Interviewer: The target is the crossover junction endodeoxyribonuclease RuvC from the FCB group.

Target sequence: MQKESGVIILGVDPGSNITGYGLIESNGEKNILIESGVIEPCTHDPLPEKLKEIFKGLVKIIRKSHPHQFAIEQAFYSKNARSALIMGHARGVAILAAAKSNIPIGEYSPKEVKCAIVGTGNASKSQVQYMVKKLLNLKESPQPVDAADALAVALCHAQRLKHNYIMTTRVFTD

Starting minibinder: HSEEEKEEMLEKLYKVYDKSKKFLFKLILKKYDEIQEKKEKGEDGEKIEEEVDKLVKMMKELQEVYEEMVIKILQ

The predicted pose of the binder on its target:
Amino acid sequence: MQKESGVIILGVDPGSNITGYGLIESNGEKNILIESGVIEPCTHDPLPEKLKEIFKGLVKIIRKSHPHQFAIEQAFYSKNARSALIMGHARGVAILAAAKSNIPIGEYSPKEVKCAIVGTGNASKSQVQYMVKKLLNLKESPQPVDAADALAVALCHAQRLKHNYIMTTRVFTD
Amino acid sequence: HSEEEKEEMLEKLYKVYDKSKKFLFKLILKKYDEIQEKKEKGEDGEKIEEEVDKLVKMMKELQEVYEEMVIKILQ
């Protein structure tokens, strides 16, 4: 009996002050936490330096863990236009880090992530954190919340990948 | 089965799976609310956590059955 090698997925929750990341291994049967955390540039640094730190941090994670897939949440939904633009910069830098390594990129709205993780687009942050803990079979919720959000994005992507794989196994079963 | 028949079967299967999965999520979220209520009263929610673990396992089993049936339909 053959077990398939796990797919390593890097999920990212972009932000100029705190960027969450989460690495999971998905083997079709379960999802396993590899690592999660945040990239937190110095608060007083100018935006270009913050973006540089985010890029360097993500490149370092990519080099260390060699993810096969990259997943990122859209972060432009905001009433504050300035905050939306700044979040867009952090998102762009994160995408560039994945693109530099030729890693396929999945992009998900907050509603898509919530639907995948909790079954409803109106879920609270605490409900999402709780489900991330349960789906990864963890004793404690990942900390800080930005890391849990990034793991949710990775889990959302894992579900999408599995669905796509199943729909294309016709070639495999011939 | 023809290609059209397979697509129709897959669509019907997905609808049943999706509805069942969403129902399990709703049950889990109800249990989560109960745990929060117990915490607010200073009570232990561990037994309810075990019930959630069973529901999560059921959701994984549901997904496995769904995937097996998709494969059978596609051959």

Designer: Every structure and binding outcome here comes from computation, not from experiment.

Interviewer: Binder Glu49 hydrogen-bonds to and rests against target Tyr130, and forms salt bridges with Lys133 and Lys134. Binder Val56 grazes Lys134, while Lys60 has no steady partner. What's the verdict on E49F+V56N+K60N?

Designer: Unfavourable, with far weaker predicted binding, so the parent sequence stays. No reliable bound arrangement emerges. Removing an acid beside two target lysines may hurt, though the swaps can't be separated.

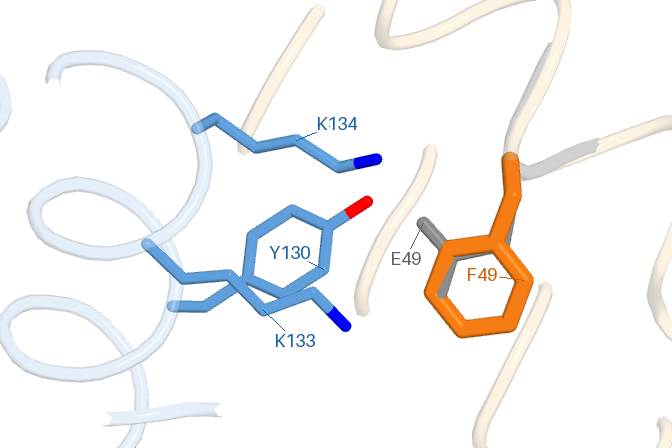
E49F overlaid on the parent's pose, with the old side chain gray, the new one orange, and target Tyr130, Lys133 and Lys134 blue. Each close-up shows one of several predicted models, with close polar atoms joined by dashes; the text goes by what most predictions agree on, which may be fewer bonds.

Interviewer: Binder Glu67 pairs with target Lys162 and, like binder Val70, lies against target Ile166. Binder Lys39 has no lasting contact. How would K39E+E67V+V70A change the interaction?

Designer: It would weaken it, the prediction says. Val67 keeps only a packing contact with Lys162, and Ala70 hardly reaches Ile166. The smaller side chains probably cover Ile166 poorly, even though binder Tyr66 now meets it.

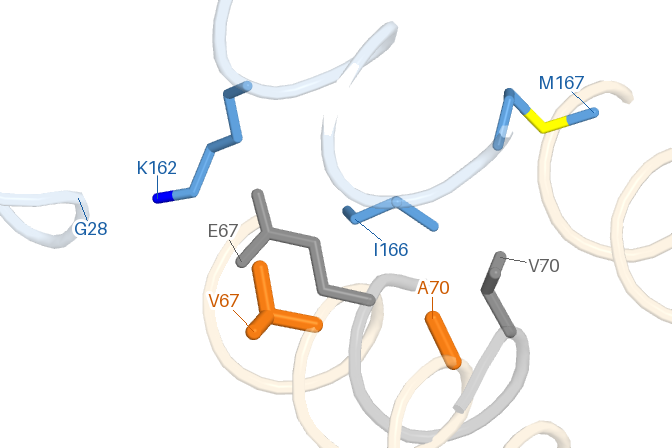
E67V and V70A near target Lys162, Ile166 and Met167.

Interviewer: Binder Lys22 and Asp33 skim target Gly119 and Gln127, respectively, and Glu67 meets target Lys162 and Ile166. With K22P+D33L+E67M, does the binder become less sticky?

Designer: Yes, far less sticky in the model, with no convincing placement. Proline may disrupt the binder's first helix, but there are no contacts to confirm a cause.

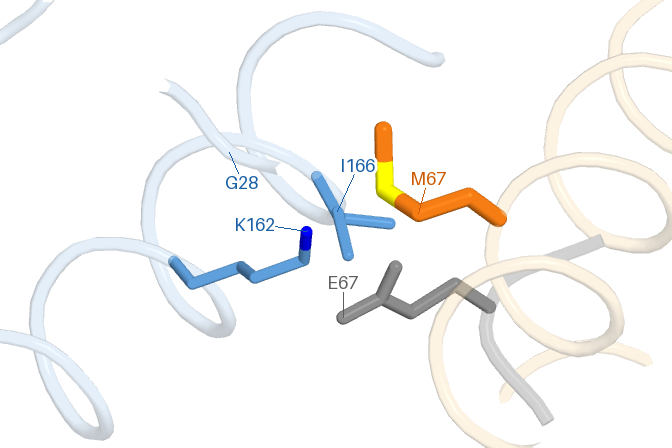
E67M near target Gly28, Lys162 and Ile166.

Interviewer: Binder Leu29 touches target Val118 and Gln127, Leu74 touches target Met167 and Arg170, and Tyr17 has no regular partner. Would binding be better or worse after Y17F+L29M+L74K?

Designer: Better, as predicted, and this variant becomes the parent sequence. Met29 additionally reaches target Met131, Lys74 hydrogen-bonds to the backbone of target Ile166, Met167 and Thr169, and Phe17 stays unengaged. Flexible methionine may fill the hydrophobic patch better, while lysine may suit carbonyls exposed at the target helix's end.

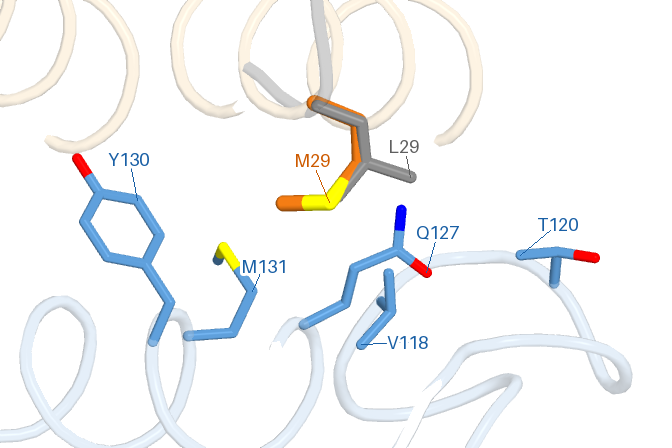
L29M near target Val118, Gln127 and Met131.

Interviewer: Binder Tyr14 leans on target His163, Lys21 brushes target Gln159, and Glu49 holds target Tyr130, Lys133 and Lys134. Does Y14F+K21H+E49T leave binding unchanged?

Designer: No, predicted binding drops sharply, and the binder's position is uncertain. Short, neutral threonine can't replace the salt bridges, which is one plausible contribution.

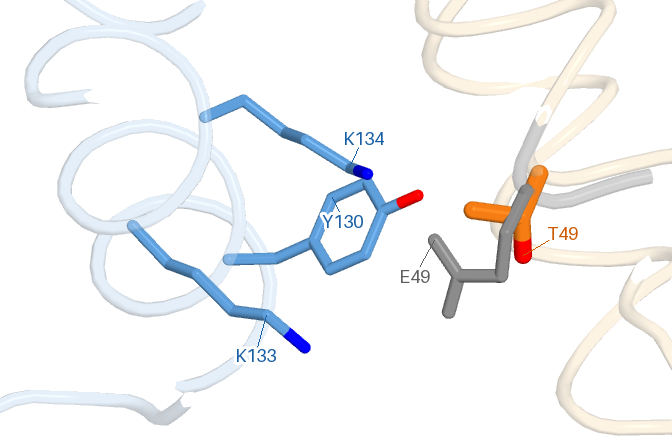
E49T near target Tyr130, Lys133 and Lys134.

Interviewer: Binder Glu3 now has no stable contact, and Lys60 just reaches target Leu135. Rate E3L+K60R as a modification.

Designer: Neutral for predicted binding, so neither swap is kept. Leu3 finds no partner, and Arg60 only skims target Glu29, Lys134 and Leu135. Both seem peripheral.

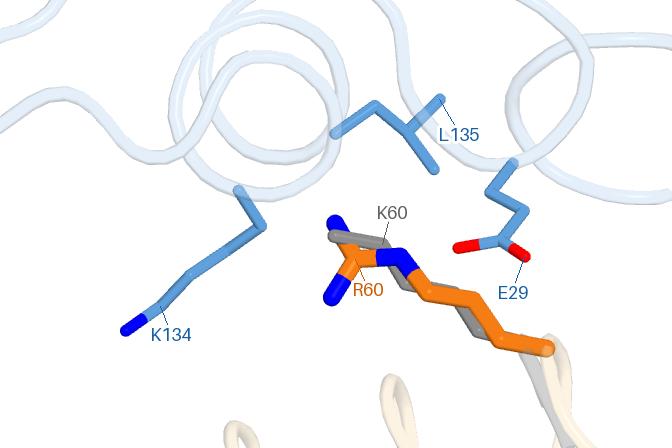
K60R near target Glu29, Lys134 and Leu135.

Interviewer: Binder Leu10 grazes target Met167, Ile28 grazes target Tyr130 and Met131, and Glu67 still meets target Lys162 and Ile166. What's the verdict on L10P+I28R+E67D?

Designer: Unfavourable, with much weaker computed binding and no dependable pose. Each swap is suspect: proline interrupts a helix, arginine brings charge to a hydrophobic patch, and aspartate shortens the acid's reach.

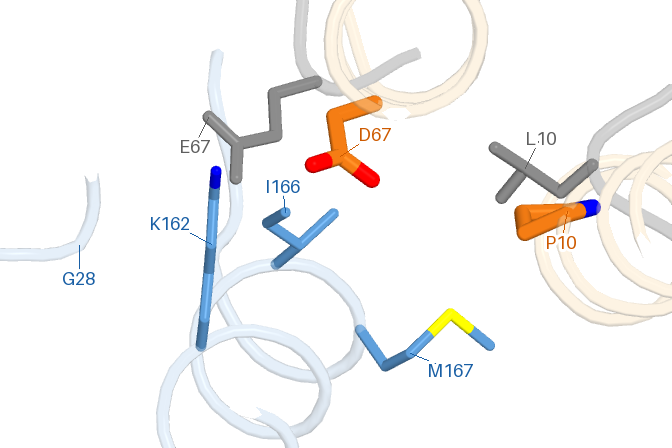
E67D and L10P near target Lys162, Ile166 and Met167.

Interviewer: Binder Met29 spans target Val118, Gln127 and Met131, Ile35 brushes target Tyr130, and Glu67 pairs with target Lys162. How would M29L+I35V+E67P change the interaction?

Designer: It's expected to weaken it greatly, despite some new contacts elsewhere. Leu29 loses Met131, Val35 loses Tyr130, and Pro67 only grazes target Glu29 and Lys162. Proline may also strain the binder's second helix.

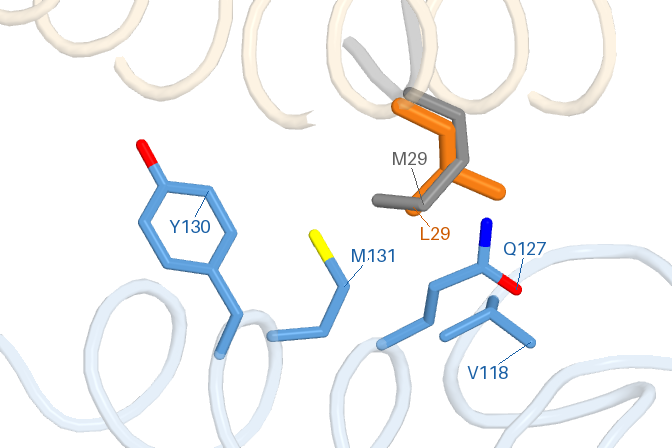
M29L near target Val118, Gln127 and Met131.

Interviewer: Binder Phe25 covers target Ile117, Val118, Gly119 and Met131, while binder Glu8 and Asp18 lack steady contacts. Would binding be better or worse after E8A+D18M+F25L?

Designer: Better in the prediction, so all three enter the parent sequence. Leu25 keeps just Val118 and Gly119, Ala8 and Met18 stay unengaged, and binder Glu64 now meets target Glu29. These contacts don't readily explain the gain.

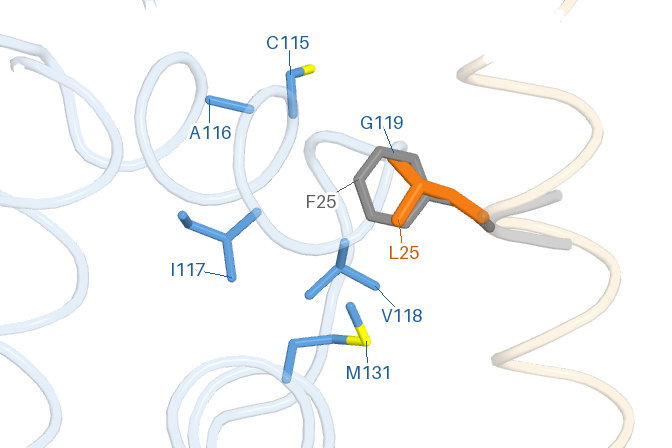
F25L near target Ile117, Val118, Gly119 and Met131.

Interviewer: Binder Leu10 now rests on target Met167, and Val52 on target Tyr130 and Lys134. Does L10D+V52I leave binding unchanged?

Designer: No, modelled binding goes down. Asp10 still meets Met167, but Ile52 loses Lys134, and binder Lys74 loses some of its backbone bonds. Charge beside methionine, or extra bulk at position 52, may disturb the fit.

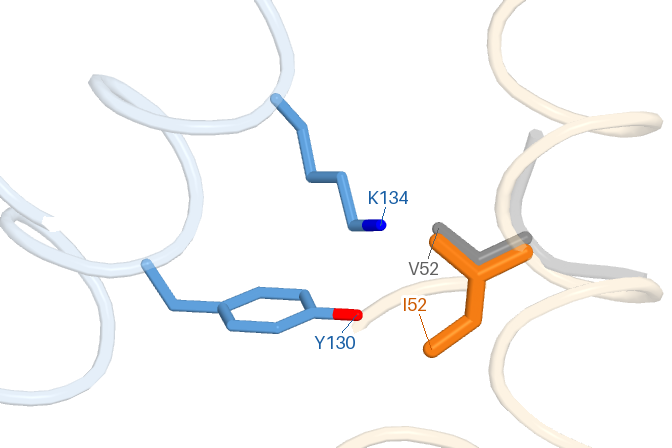
V52I near target Tyr130 and Lys134.

Interviewer: Binder Val56 skims target Lys134, and Lys74 bonds to the backbone of target Ile166, Met167 and Thr169. Rate V56N+K74A.

Designer: Very harmful, by the prediction. Asn56 gains a hydrogen bond to Lys134's backbone, but the binder shifts, and Ala74 replaces binder Ile71 against target Val171. Alanine's side chain can't hydrogen-bond, so an anchor may be gone.

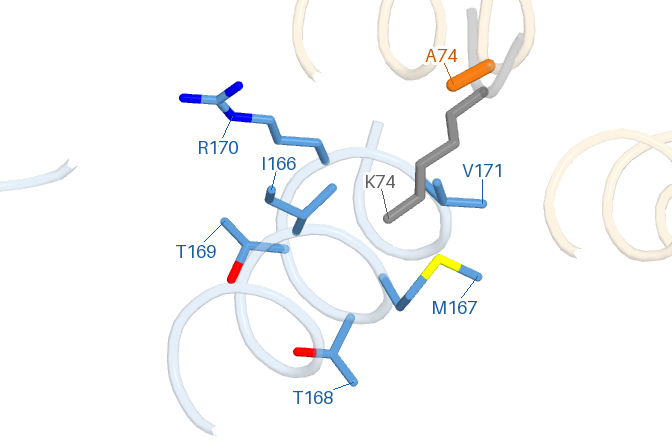
K74A near target Ile166, Met167, Thr169 and Val171.

Interviewer: Binder Tyr14 touches target His163, Leu25 touches target Val118 and Gly119, and Lys60 brushes target Glu29. With Y14F+L25I+K60E, does the binder become less sticky?

Designer: Yes, it's predicted to be less sticky. Phe14 keeps His163, Ile25 trades Gly119 for target Met131, and Glu60 grazes target Glu29 and Lys30. Isoleucine's branching near the backbone, or two acids approaching, could contribute.

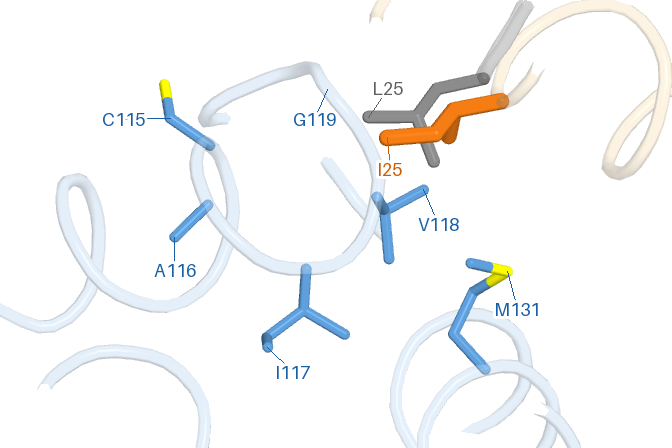
L25I near target Val118, Gly119 and Met131.

Interviewer: Binder Asp53 forms a salt bridge with target Lys134, Leu25 covers target Val118 and Gly119, and Ile28 skims target Tyr130 and Met131. Is binding better or worse after L25M+I28M+D53Y?

Designer: Far worse, as computed. Met25 adds target Ile117 and Met28 settles against Met131, but Tyr53 has no steady partner, and binder Ile71 leaves target Val171. Possibly the extra packing can't offset the lost salt bridge.

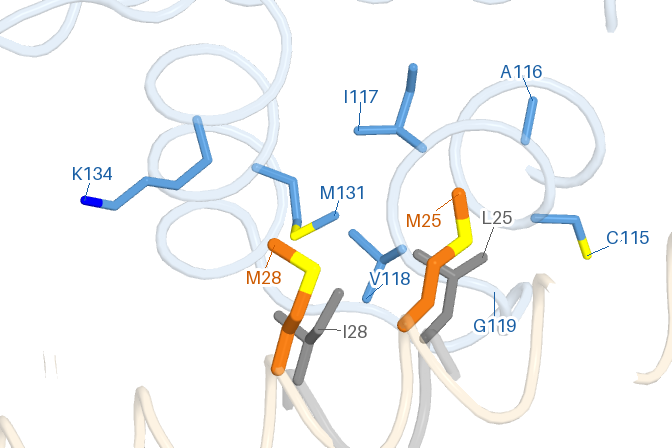
L25M and I28M near target Ile117, Val118, Gly119 and Met131.

Interviewer: Binder Ile35 lightly touches target Tyr130, while Glu49 packs and hydrogen-bonds there and pairs with target Lys134. Does I35V+E49Q leave binding unchanged?

Designer: No, predicted binding falls steeply. Gln49 keeps the hydrogen bond but loses the packing and salt bridge, Val35 loses contact, and hydrogen bonds elsewhere rearrange. Glutamine is close to glutamate in size, which suggests charge matters, though I35V may share responsibility.

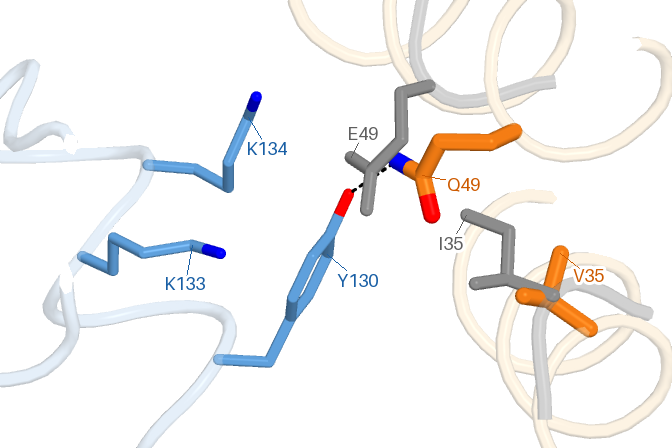
E49Q and I35V near target Tyr130, Lys133 and Lys134.

Interviewer: Binder Tyr14 meets target His163, and Asp33 brushes target Gln127. Binder Glu67 engages target Lys162 and Ile166 but lies near target Glu29. Rate Y14R+D33T+E67I.

Designer: Neutral in the model, so the parent sequence stands. Arg14 and Thr33 make no lasting contacts, while Ile67 lies against Lys162 and Ile166. Hydrophobic packing and relief from Glu29's repulsion may balance the lost salt bridge.

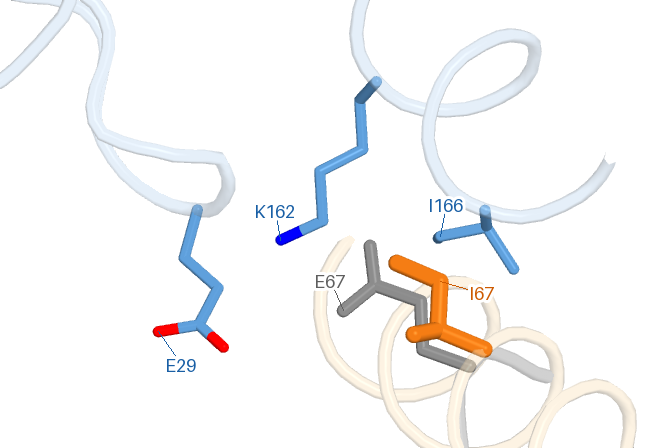
E67I near target Glu29, Lys162 and Ile166.

Interviewer: Binder Lys60 grazes target Glu29, and binder Gln63 has no regular partner. What's the verdict on K60R+Q63L?

Designer: Favourable: predicted binding improves, and both swaps join the parent sequence. Leu63 packs against target Lys162, binder Tyr66 gains target Ile166, and Arg60 only skims target Glu29 and Lys30. Leucine plausibly suits lysine's hydrocarbon stem, although neither swap appears alone.

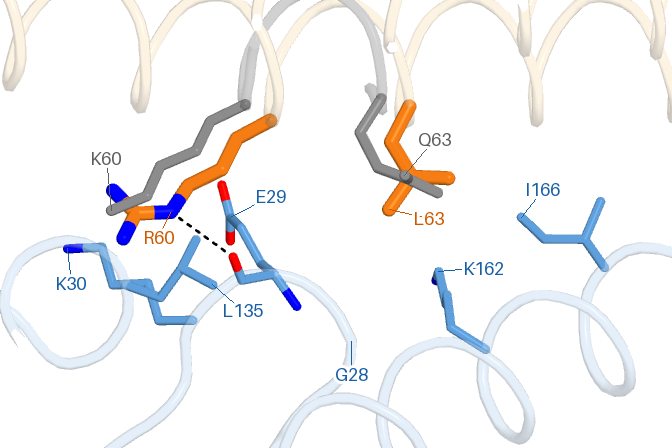
Q63L and K60R near target Glu29, Lys30 and Lys162.

Interviewer: Binder Glu67 pairs with target Lys162 and touches Ile166, while binder Gln36 is unengaged. How would Q36L+E67I change the interaction?

Designer: The prediction shows little change, and neither swap is kept. Ile67 covers Lys162 and Ile166, binder Leu63 loses Lys162, and Leu36 finds no partner. Again, packing seems able to stand in for this salt bridge.

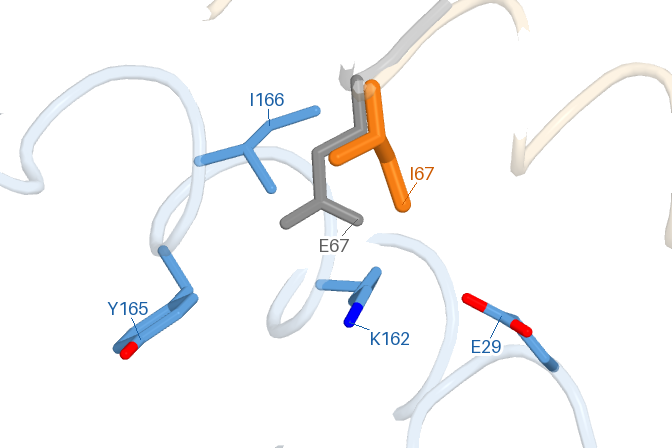
E67I near target Lys162, Tyr165 and Ile166.

Interviewer: Binder Lys22 brushes target Gly119, Ile28 rests on target Met131, and Leu63 on target Lys162. With K22M+I28V+L63A, does the binder become less sticky?

Designer: Yes, less sticky as modelled. Met22 settles onto Gly119 and Val28 keeps Met131, but Ala63 leaves Lys162 and only grazes target Glu29. Binder Tyr66 also loses target Ile166, and Glu49 loses target Lys133. Alanine may be too small here, though the other swaps could contribute.

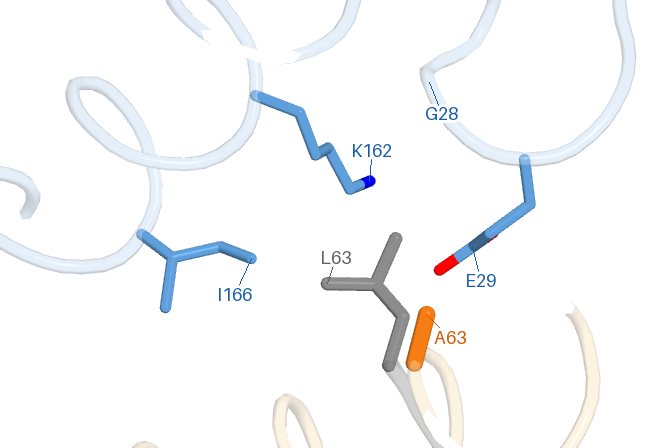
L63A near target Glu29, Lys162 and Ile166.

Interviewer: Which design comes out best overall?

Designer: The one carrying Y17F+L29M+L74K, E8A+D18M+F25L and K60R+Q63L. It's predicted to bind far better than the start, with a confidently modelled interface.

Final sequence: HSEEEKEAMLEKLYKVFMKSKKFLLKLIMKKYDEIQEKKEKGEDGEKIEEEVDKLVKMMRELLEVYEEMVIKIKQ

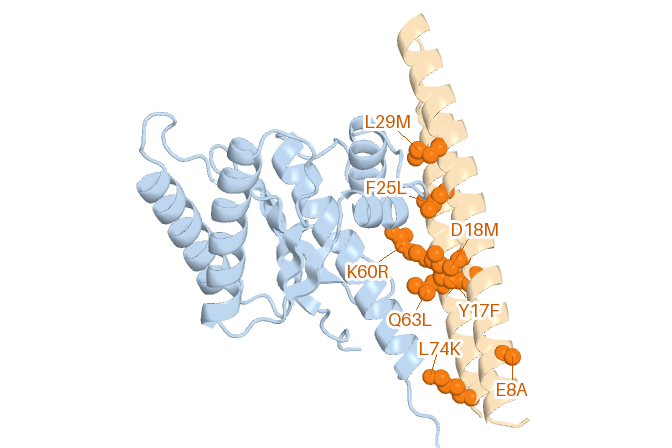
The whole final complex, with the target pale blue, the binder pale orange, and side chains that differ from the start as orange spheres.

Interviewer: What does this target want from a binder?

Designer: The predictions favor acids at binder positions 49 and 53, facing target Lys133 and Lys134, with compact Val52 against target Tyr130. Every variant that removes either acid fares far worse, though always alongside other swaps.

On the binder's first helix, they favor hydrophobic Leu25, Ile28 and Met29 over the target patch formed by Val118, Gly119 and Met131. Nearby, binder Tyr32 offers a ring to target Gln127 and Tyr130 and a hydrogen bond to Ser126.

On the second helix, they favor covering target Lys162 and Ile166 with binder Leu63, Tyr66 and Val70, plus either glutamate or isoleucine at 67. At position 74, they favor lysine, a long hydrogen-bond donor that reaches the target backbone at Met167 and Thr169.

Because the swaps come in groups, the warnings are inferences too: avoid proline within the helices, neutral replacements for the acids at 49 and 53, charge at hydrophobic positions 10 and 28, and trimming positions 63, 70 or 74 to alanine.